# Nanobody design against a (2Fe-2S)-binding protein

Target, a (2Fe-2S)-binding protein: MPHPVAKRSAVPPGTTLRVEVDGVEVLLCNVDGEIYAVEDLCTHDGGPLDQGELQGCRIMCPRHGALFDVTSGRALTLPAVVPLPTYEVRIEGDDIFVEV

Starting nanobody (both chains are numbered sequentially): QVQLVESGGGSVQAGGSLRLSCAASGQTSGIDYMGWFRQAPGKEREGVAALKVDGGIAYYADSVKGRFTVSLDNAKNTVYLQMNSLKPEDTALYYCAALRLEGFGESEFEQFEYWGQGTQVTVSA

Computed backbone of the complex, before any changes:
Amino acid sequence: MPHPVAKRSAVPPGTTLRVEVDGVEVLLCNVDGEIYAVEDLCTHDGGPLDQGELQGCRIMCPRHGALFDVTSGRALTLPAVVPLPTYEVRIEGDDIFVEV
Amino acid sequence: QVQLVESGGGSVQAGGSLRLSCAASGQTSGIDYMGWFRQAPGKEREGVAALKVDGGIAYYADSVKGRFTVSLDNAKNTVYLQMNSLKPEDTALYYCAALRLEGFGESEFEQFEYWGQGTQVTVSA
Repeated sequence: MPHPVAKRSAVPPGTTLRVEVDGVEVLLCNVDGEIYAVEDLCTHDGGPLDQGELQGCRIMCPRHGALFDVTSGRALTLPAVVPLPTYEVRIEGDDIFVEV
Repeated sequence: QVQLVESGGGSVQAGGSLRLSCAASGQTSGIDYMGWFRQAPGKEREGVAALKVDGGIAYYADSVKGRFTVSLDNAKNTVYLQMNSLKPEDTALYYCAALRLEGFGESEFEQFEYWGQGTQVTVSA
């Protein structure tokens, strides 16, 4: 039986939280009350995204400023063109579950 | 400032080929990346291919890998997208983009993005 990776209350709207799920670094993103999960790895340079700022549904890679849509993983600007892996999220009460 | 002008769009049947061009003019020194994005009606813009100007390293979205090739003619400041084995799902407005990074340092940098007006690619079944 899987256990929760985080509490929903620990990821307020407009914020992110890095968690590790089965060896995968995952960034949880709260977009206006909805939790999305993407791999915490910029597909351009392999750097982490958790130091980047979430603005609406977009996360910016802090190293070169590539923007990604966290709801779909799509790269929106240079230098990235490869989408981020995304993961299924399930919420039960205050518990967040992620399938990697 | 940098101006980007795309050309080469058009209509083809599935399995066909097109070559897009994007000429950069203006203050083109210092451009670090050039590439292509596309947007189909009712969908989000998505990355297609990008190229690091210095060194020529190319990056491709999984959906086009093996079918599309991005290349650069430095003498003409022109990036190309060779599109082979075209599919109806490649139908979209294709945008050229360029990125300049200045003041590059550990804690601070500036980025300047430039976009073309787009060129339509339509692939019929």

All structures and binding effects described here are computed, not measured.

## 1. Y33E/G35R

The predicted effect of Y33E/G35R on affinity is strongly detrimental, and the mutant has no reliable pose. In the starting binder, CDR1 Tyr33 hydrogen-bonds to the target's His44 and rests against His44, Leu78 and Pro79, while Gly35 grazes Leu78. Both mutations bring charge to a largely nonpolar patch, a likely mismatch. The start remains the working design.

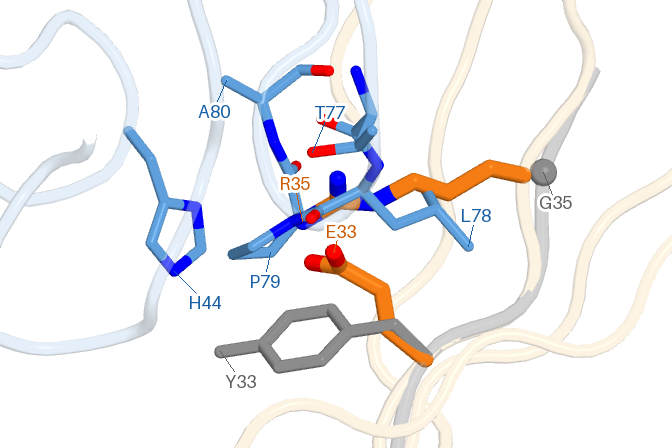
Y33E/G35R laid onto the earlier pose near target His44, Leu78 and Pro79, with old side chains gray, new ones orange and target residues blue. Dashes in these pictures mark polar contacts in a single prediction; the text goes by what most predictions agree on, which may be fewer bonds.

## 2. A50V/A98R/L99R/F104I

Bearing A50V/A98R/L99R/F104I, the binder is predicted to bind far less strongly, again without a dependable pose. Its CDR2 Ala50 originally touches the target's Val81. In CDR3, Leu99 lies on target Leu78 and Pro79, Ala98 skims Leu78 and Phe104 skims His64. Two arginines may be hard to accommodate beside Leu78, though any of the mutations could contribute.

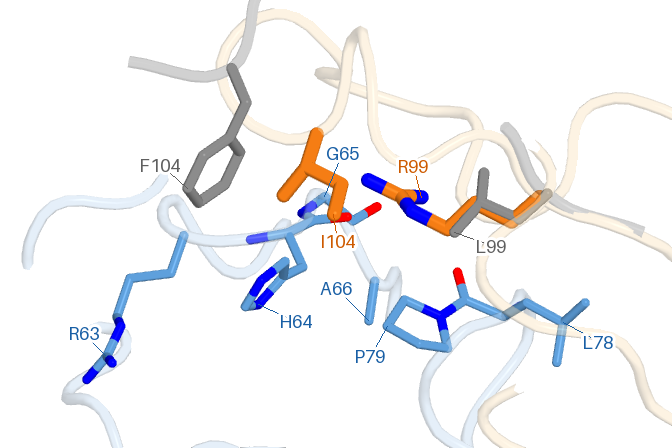
L99R/F104I laid onto the earlier pose near target His64, Leu78 and Pro79.

## 3. G30S/Y33F/L99K/F112E

According to the prediction, G30S/Y33F/L99K/F112E makes the binder better at holding the target, and this mutant becomes the working design. Phe33 gives up the hydrogen bond to target His44 but keeps the ring's packing and adds His64. Lys99 leaves target Pro79, stays against Leu78 and hydrogen-bonds to the backbone of Gly65 and Leu78. Lysine plausibly fits because its carbon chain can cover a nonpolar surface while its amine reaches carbonyl oxygens. Binder positions 30 and 112 make no lasting contact before or after.

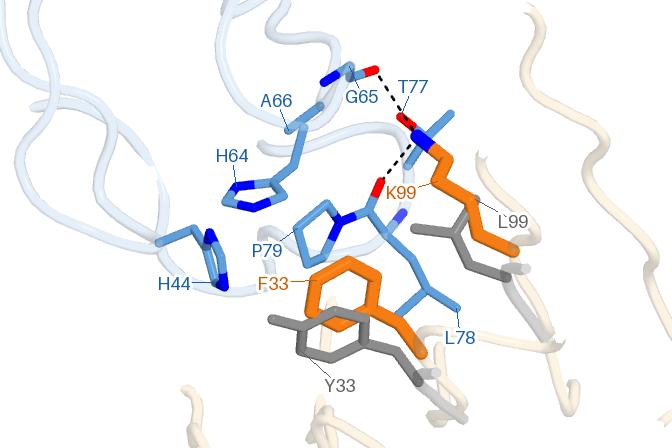
Y33F/L99K with target His44, His64, Gly65, Leu78 and Pro79.

## 4. Y59S/K99W/F104G

The Y59S/K99W/F104G mutant is modelled to engage the target far less strongly than the working design, and no credible pose emerges. It removes CDR2 Tyr59 from target His44 and strips away Phe104, which in the working design covers target Pro62 through Gly65. Tryptophan at binder position 99 is also unlikely to reproduce lysine's backbone hydrogen bonds.

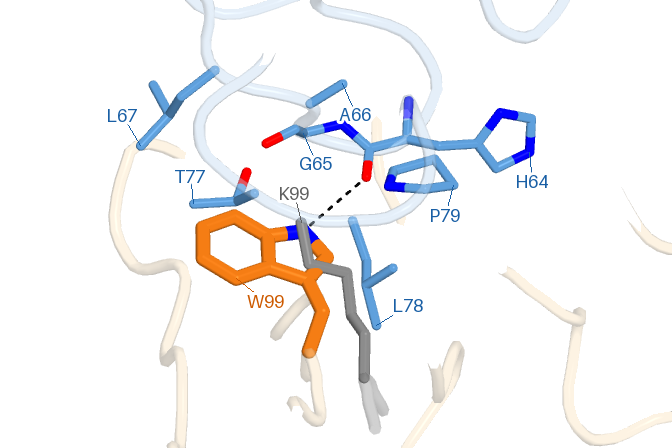
K99W near target Gly65, Leu78 and Pro79.

## 5. F33Y/G55S/E113Q

With F33Y/G55S/E113Q in place, predicted binding is about the same, so the working design stays. Tyr33 regains its hydrogen bond to target His44 but loses His64. CDR3 Gln113 touches target Thr77 as glutamate did, and adds packing and a backbone hydrogen bond at Leu78. CDR2 position 55 stays out of contact. Either ring appears acceptable at binder position 33, although opposing effects could be cancelling.

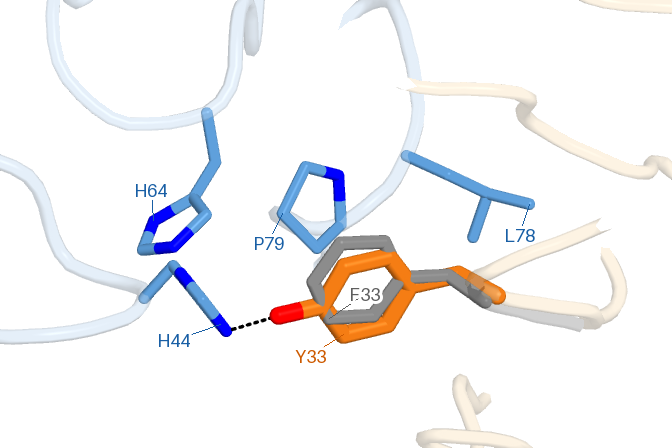
F33Y with target His44, His64, Leu78 and Pro79.

## 6. F33L/Y59N/A97K/F104L

There is reason to expect that F33L/Y59N/A97K/F104L makes binding much weaker, and the pose is uncertain. The binder loses aromatic rings that faced target His44, His64 and their neighbours. Its small CDR3 Ala97, which sits against target Leu78, also becomes a long, charged lysine. Lost packing and crowding are both plausible causes.

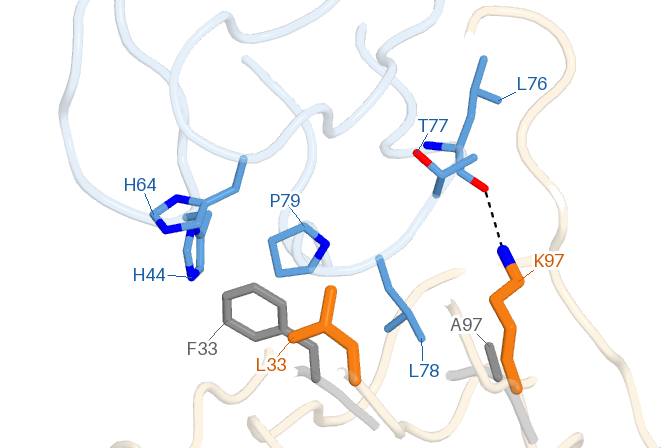
F33L/A97K near target His44, His64 and Leu78.

## 7. L101I/Q111F/E113N

The computed effect of L101I/Q111F/E113N on affinity is beneficial, and all three CDR3 mutations enter the working design. Gln111 only brushes target Met60, His64 and Gly65, whereas Phe111 settles against them. A flat ring suits methionine and the exposed backbone at a glycine, so this is a likely, though not isolated, source of the gain. Ile101 keeps target His64 and Asn113 keeps Thr77, while binder Phe104 lets go of His64.

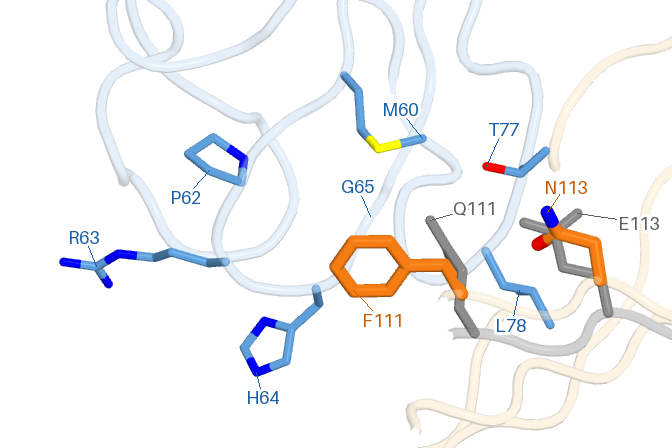
Q111F/E113N with target Met60, His64, Gly65 and Thr77.

## 8. K99L/F111Q/N113E

Carrying K99L/F111Q/N113E, the binder is expected to bind far less strongly and finds no convincing pose. These reversions remove the amine that bonds to the backbone of target Gly65 and Leu78, take the ring off Met60 and restore a negative charge beside Thr77. The starting binder docks with these same residues, so their effect seems to depend on the surrounding sequence.

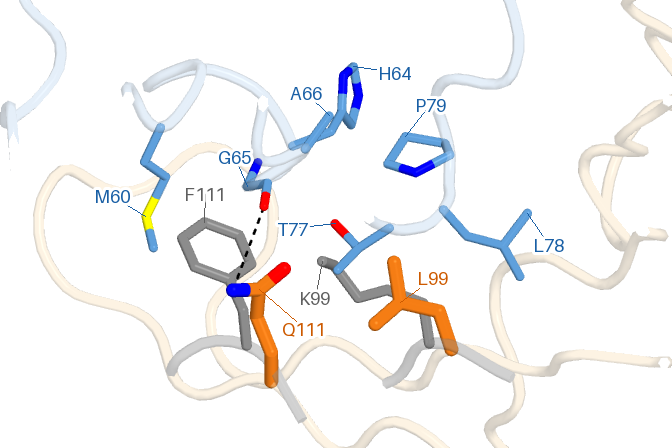
K99L/F111Q near target Met60, Gly65 and Leu78.

## 9. F33W/I101L/N113D

In the prediction, F33W/I101L/N113D leaves the binder worse at holding the target. Trp33 keeps target His44, Leu78 and Pro79, but neither it nor Leu101 maintains the contact with His64. Asp113 still touches target Thr77, and binder Ala50 picks up Pro79. Uncovering His64 may explain the decline, as may the added charge.

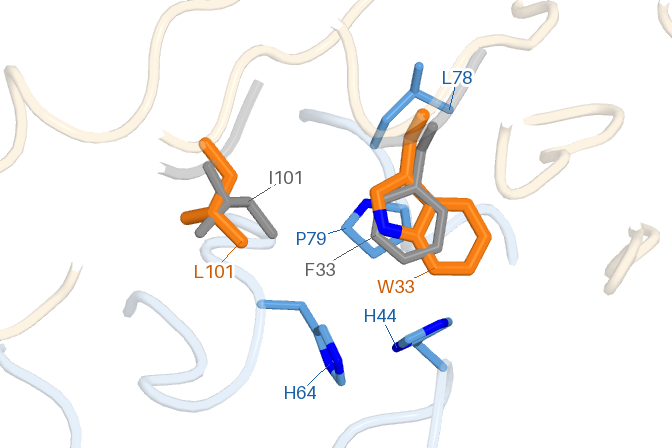
F33W/I101L with target His44, His64, Leu78 and Pro79.

## 10. F33Q/G35S/F111L

The F33Q/G35S/F111L mutant is predicted to engage the target much more weakly than the working design, with no trustworthy pose. Polar glutamine replaces the ring on target His44 and Pro79, serine adds a side chain near Leu78, and leucine replaces the ring over Met60 and Gly65. Giving up both flat packing surfaces is probably costly.

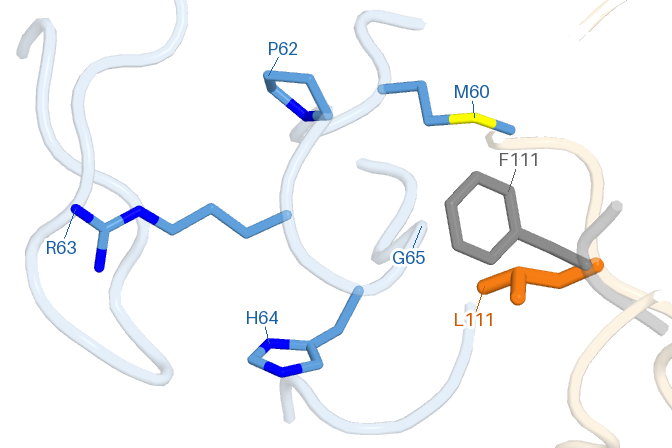
F111L laid onto the earlier pose near target Met60, His64 and Gly65.

## 11. G35R/Y59H/F111L

With G35R/Y59H/F111L, predicted binding is far worse and the pose is unresolved. Binder Phe33 is intact this time, but Tyr59, which hydrogen-bonds to target His44, is shortened, and the ring over Met60 is again gone. Every replacement of binder Gly35 has accompanied a lost pose, suggesting little room beside target Leu78, though none is tested alone.

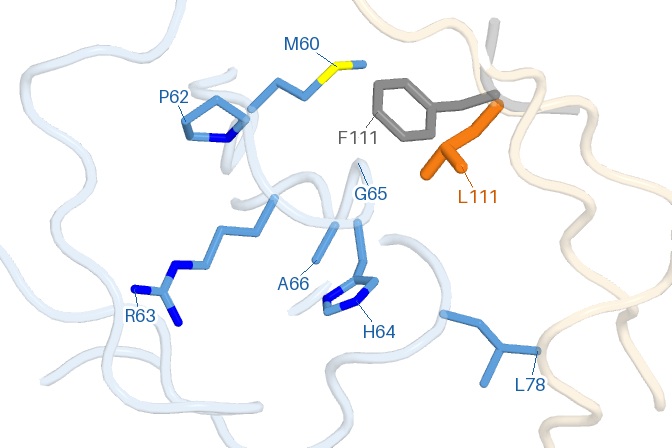
F111L laid onto the earlier pose beside target Met60 and Pro62 through Gly65.

## 12. M34W/A50L/A98M

M34W/A50L/A98M can be expected to make binding much weaker. Binder Leu50 presses on target Pro79 and Val81, which alanine only skims, while CDR1 Trp34 and CDR3 Met98 remain marginal to Leu78. Binder Lys99 gains a bond to the target's His64 backbone and Trp115 meets Thr77, but Tyr59 loses its packing on His44. These contacts do not explain so large a drop; the added bulk may strain the nanobody itself.

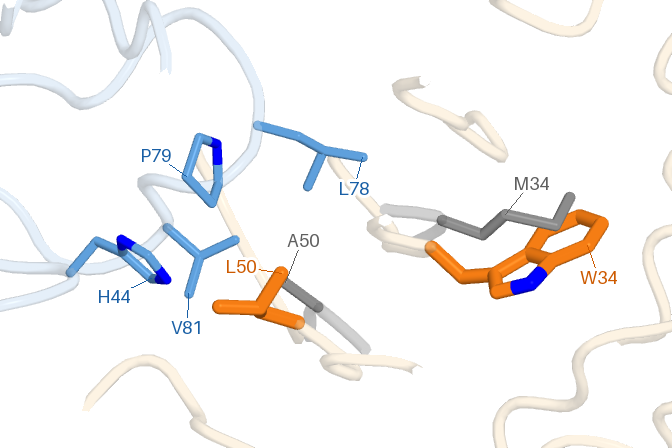
A50L/M34W with target Leu78, Pro79 and Val81.

## 13. F33Y/Y59H/A98L/F111H

The modelled effect of F33Y/Y59H/A98L/F111H on affinity is detrimental. Tyr33 hydrogen-bonds to target His44 but leaves His64 and Leu78. His59 scarcely reaches target His44, and Leu98 only grazes Leu78. His111 keeps target Met60 and Gly65 but loses His64, as does binder Ile101. Binder Lys99 trades its backbone bonds for contact with target Pro79, and a new bond from Asn113 to the Leu78 backbone apparently cannot compensate.

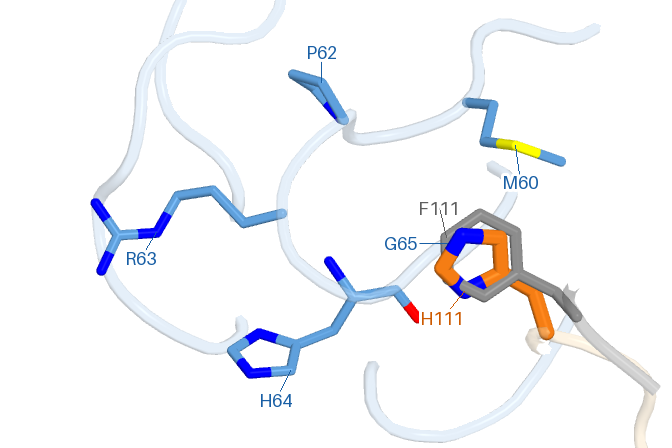
F111H with target Met60, His64 and Gly65.

## 14. F33P/Y59L/I101Y/F111Q

Bearing F33P/Y59L/I101Y/F111Q, the binder is computed to bind far less strongly. Pro33 retains only target Leu78 and Pro79, Leu59 hardly reaches His44, Tyr101 leaves His64 and Gln111 merely brushes Gly65. Binder Lys99 again loses its backbone bonds, and framework Glu44 approaches the like-charged target Asp69. Leaving both target histidines largely uncovered is a plausible cause.

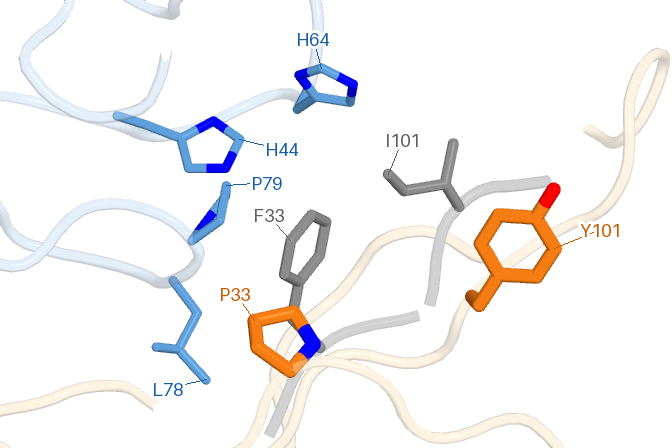
F33P/I101Y with target His44, His64, Leu78 and Pro79.

## 15. Y59R/A97Y/F111P

According to the prediction, Y59R/A97Y/F111P makes the binder much worse at holding the target, with no settled pose. Arginine replaces the tyrosine bonded to target His44, and proline replaces the ring over Met60. Tyrosine at binder position 97 may be too large for the space alanine occupies against target Leu78.

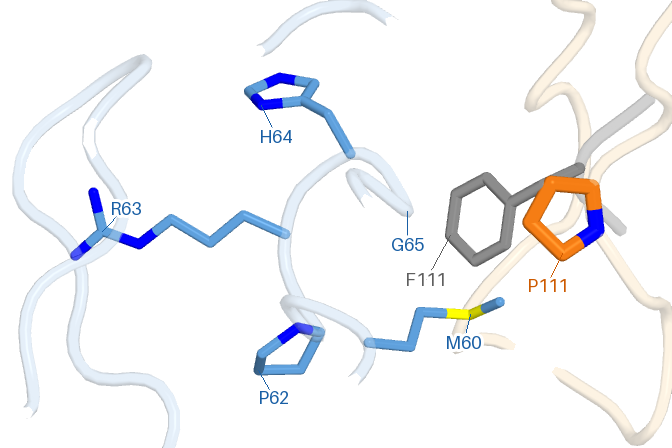
F111P near target Met60, His64 and Gly65.

## 16. I57T/Y59A/F109L

The I57T/Y59A/F109L mutant is predicted to engage the target more strongly than the working design, and replaces it. Ala59 abandons tyrosine's hydrogen bond and packing with target His44 and only grazes Val81. CDR2 position 57 has no stable contact either way. CDR3 Leu109 lightly touches target Pro62 and Arg63, where Phe109 has by now no regular contact. The contacts do not explain the gain, but they show that binder Tyr59 is dispensable here.

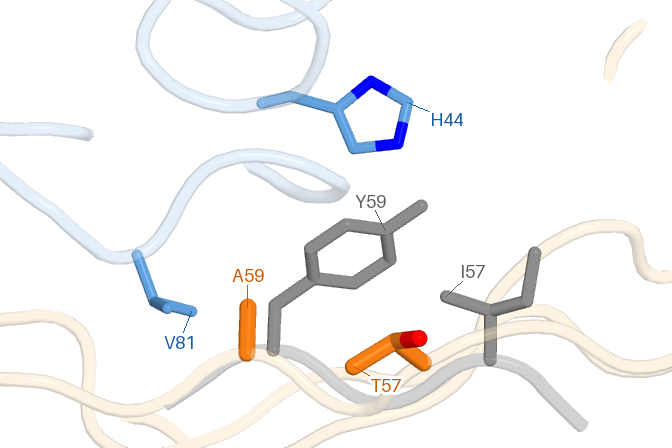
Y59A/I57T near target His44 and Val81.

## 17. I101V/E106Y/F111P

With I101V/E106Y/F111P, expected binding is essentially unchanged, and the working design is kept. Val101 preserves the contact with target His64, while CDR3 Tyr106 loses glutamate's faint touch on Pro62 and Arg63. Pro111 only skims target Met60 and Gly65, giving up phenylalanine's broad packing. A new salt bridge from binder Glu112 to target Arg58, and a bond from Asn113 to the Leu78 backbone, may offset that loss. Binder Phe111 therefore seems replaceable in some settings.

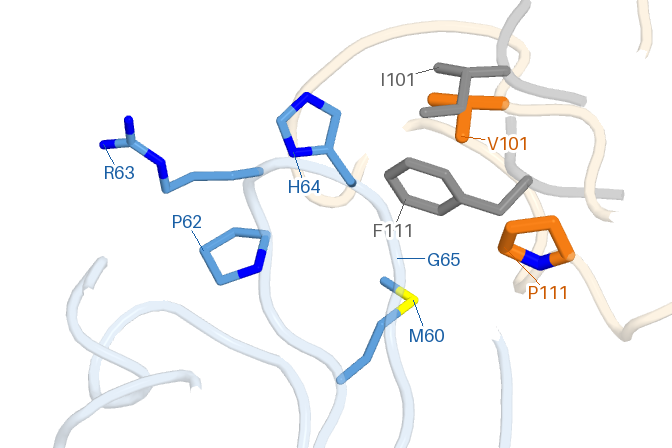
F111P/I101V with target Met60, Arg63, His64 and Gly65.

## 18. A59Y/K99L/F111Q

There is reason to expect that A59Y/K99L/F111Q makes binding far weaker. Tyr59 recovers its hydrogen bond and packing with target His44. Leu99 still touches target Leu78 but cannot make lysine's backbone bonds. Gln111 hydrogen-bonds to the target's Gly65 backbone yet leaves Met60, Arg63 and His64. The new hydrogen bonds seem a poor exchange for what binder Lys99 and Phe111 provide together.

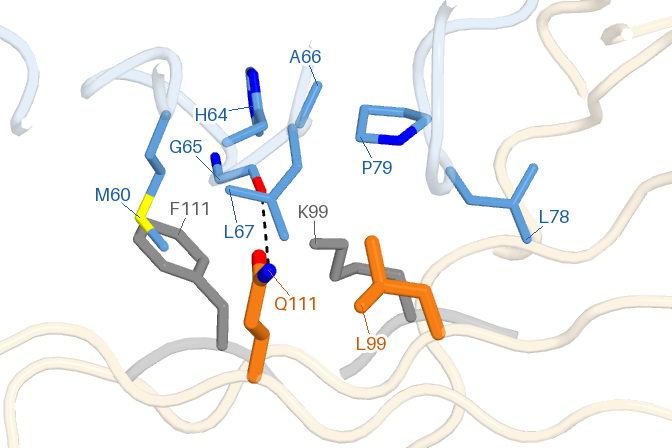
F111Q/K99L with target Met60, His64, Gly65 and Leu78.

## 19. M34V/A97Y/F111S

The predicted effect of M34V/A97Y/F111S on affinity is severely detrimental, and no reliable pose is found. Binder Met34 is peripheral to target Leu78, so likelier causes are tyrosine crowding that leucine from position 97 and serine being too small to cover target Met60 and Arg63 through Gly65.

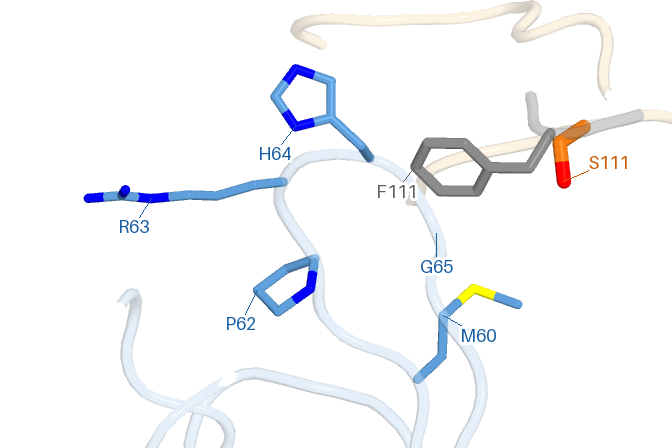
F111S near target Met60, Arg63, His64 and Gly65.

## What the predictions favor

The best design is mutant 16, carrying G30S/Y33F/I57T/Y59A/L99K/L101I/F109L/Q111F/F112E/E113N. It has a confidently modelled interface and is predicted to bind far better than the start.

Final sequence: QVQLVESGGGSVQAGGSLRLSCAASGQTSSIDFMGWFRQAPGKEREGVAALKVDGGTAAYADSVKGRFTVSLDNAKNTVYLQMNSLKPEDTALYYCAAKRIEGFGESELEFENYWGQGTQVTVSA

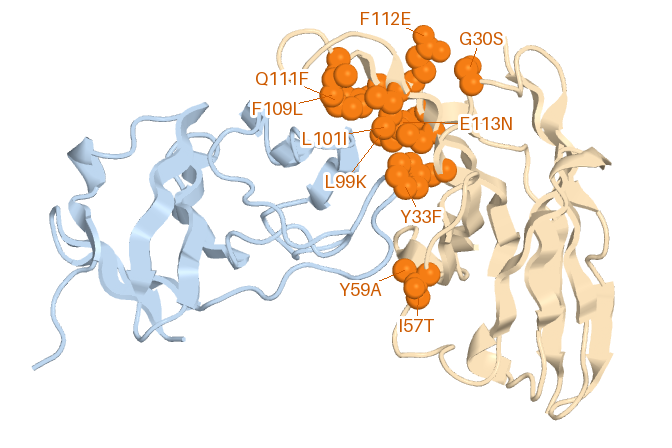
The final complex, with the target pale blue, the binder pale orange and side chains that differ from the start as orange spheres.

The predictions favor covering the target's His44, His64, Leu78 and Pro79 with an aromatic ring at binder position 33: phenylalanine, or tyrosine in a suitable background. Lysine is preferred at 99, where it lies along target Leu78 and bonds to the backbone of Gly65 and Leu78. Phenylalanine at 111 covers target Met60 and Arg63 through Gly65, although proline is tolerated alongside new contacts elsewhere. Isoleucine or valine at 101 maintains contact with target His64, and a neutral amide at 113 suits Thr77.

The binder's framework supplies the rest, unmutated throughout. Phe37 lies against target Leu76, Thr77, Leu78 and Val81, while Glu44 forms a salt bridge with target Arg74 and Arg45 makes a backbone hydrogen bond to it.

The predictions argue against enlarging binder Gly35, Ala50, Ala97 or Ala98, which border the target's Leu78 to Val81 stretch, and against nonaromatic residues at 33. Replacements of binder Phe104 also appear only in mutants that lose their pose, though it is not a main contact in the final design. Every mutant combines several mutations, so these preferences are inferences. Overall, they favor keeping the packing on target His64 and the lysine's backbone bonds over adding hydrogen bonds to His44.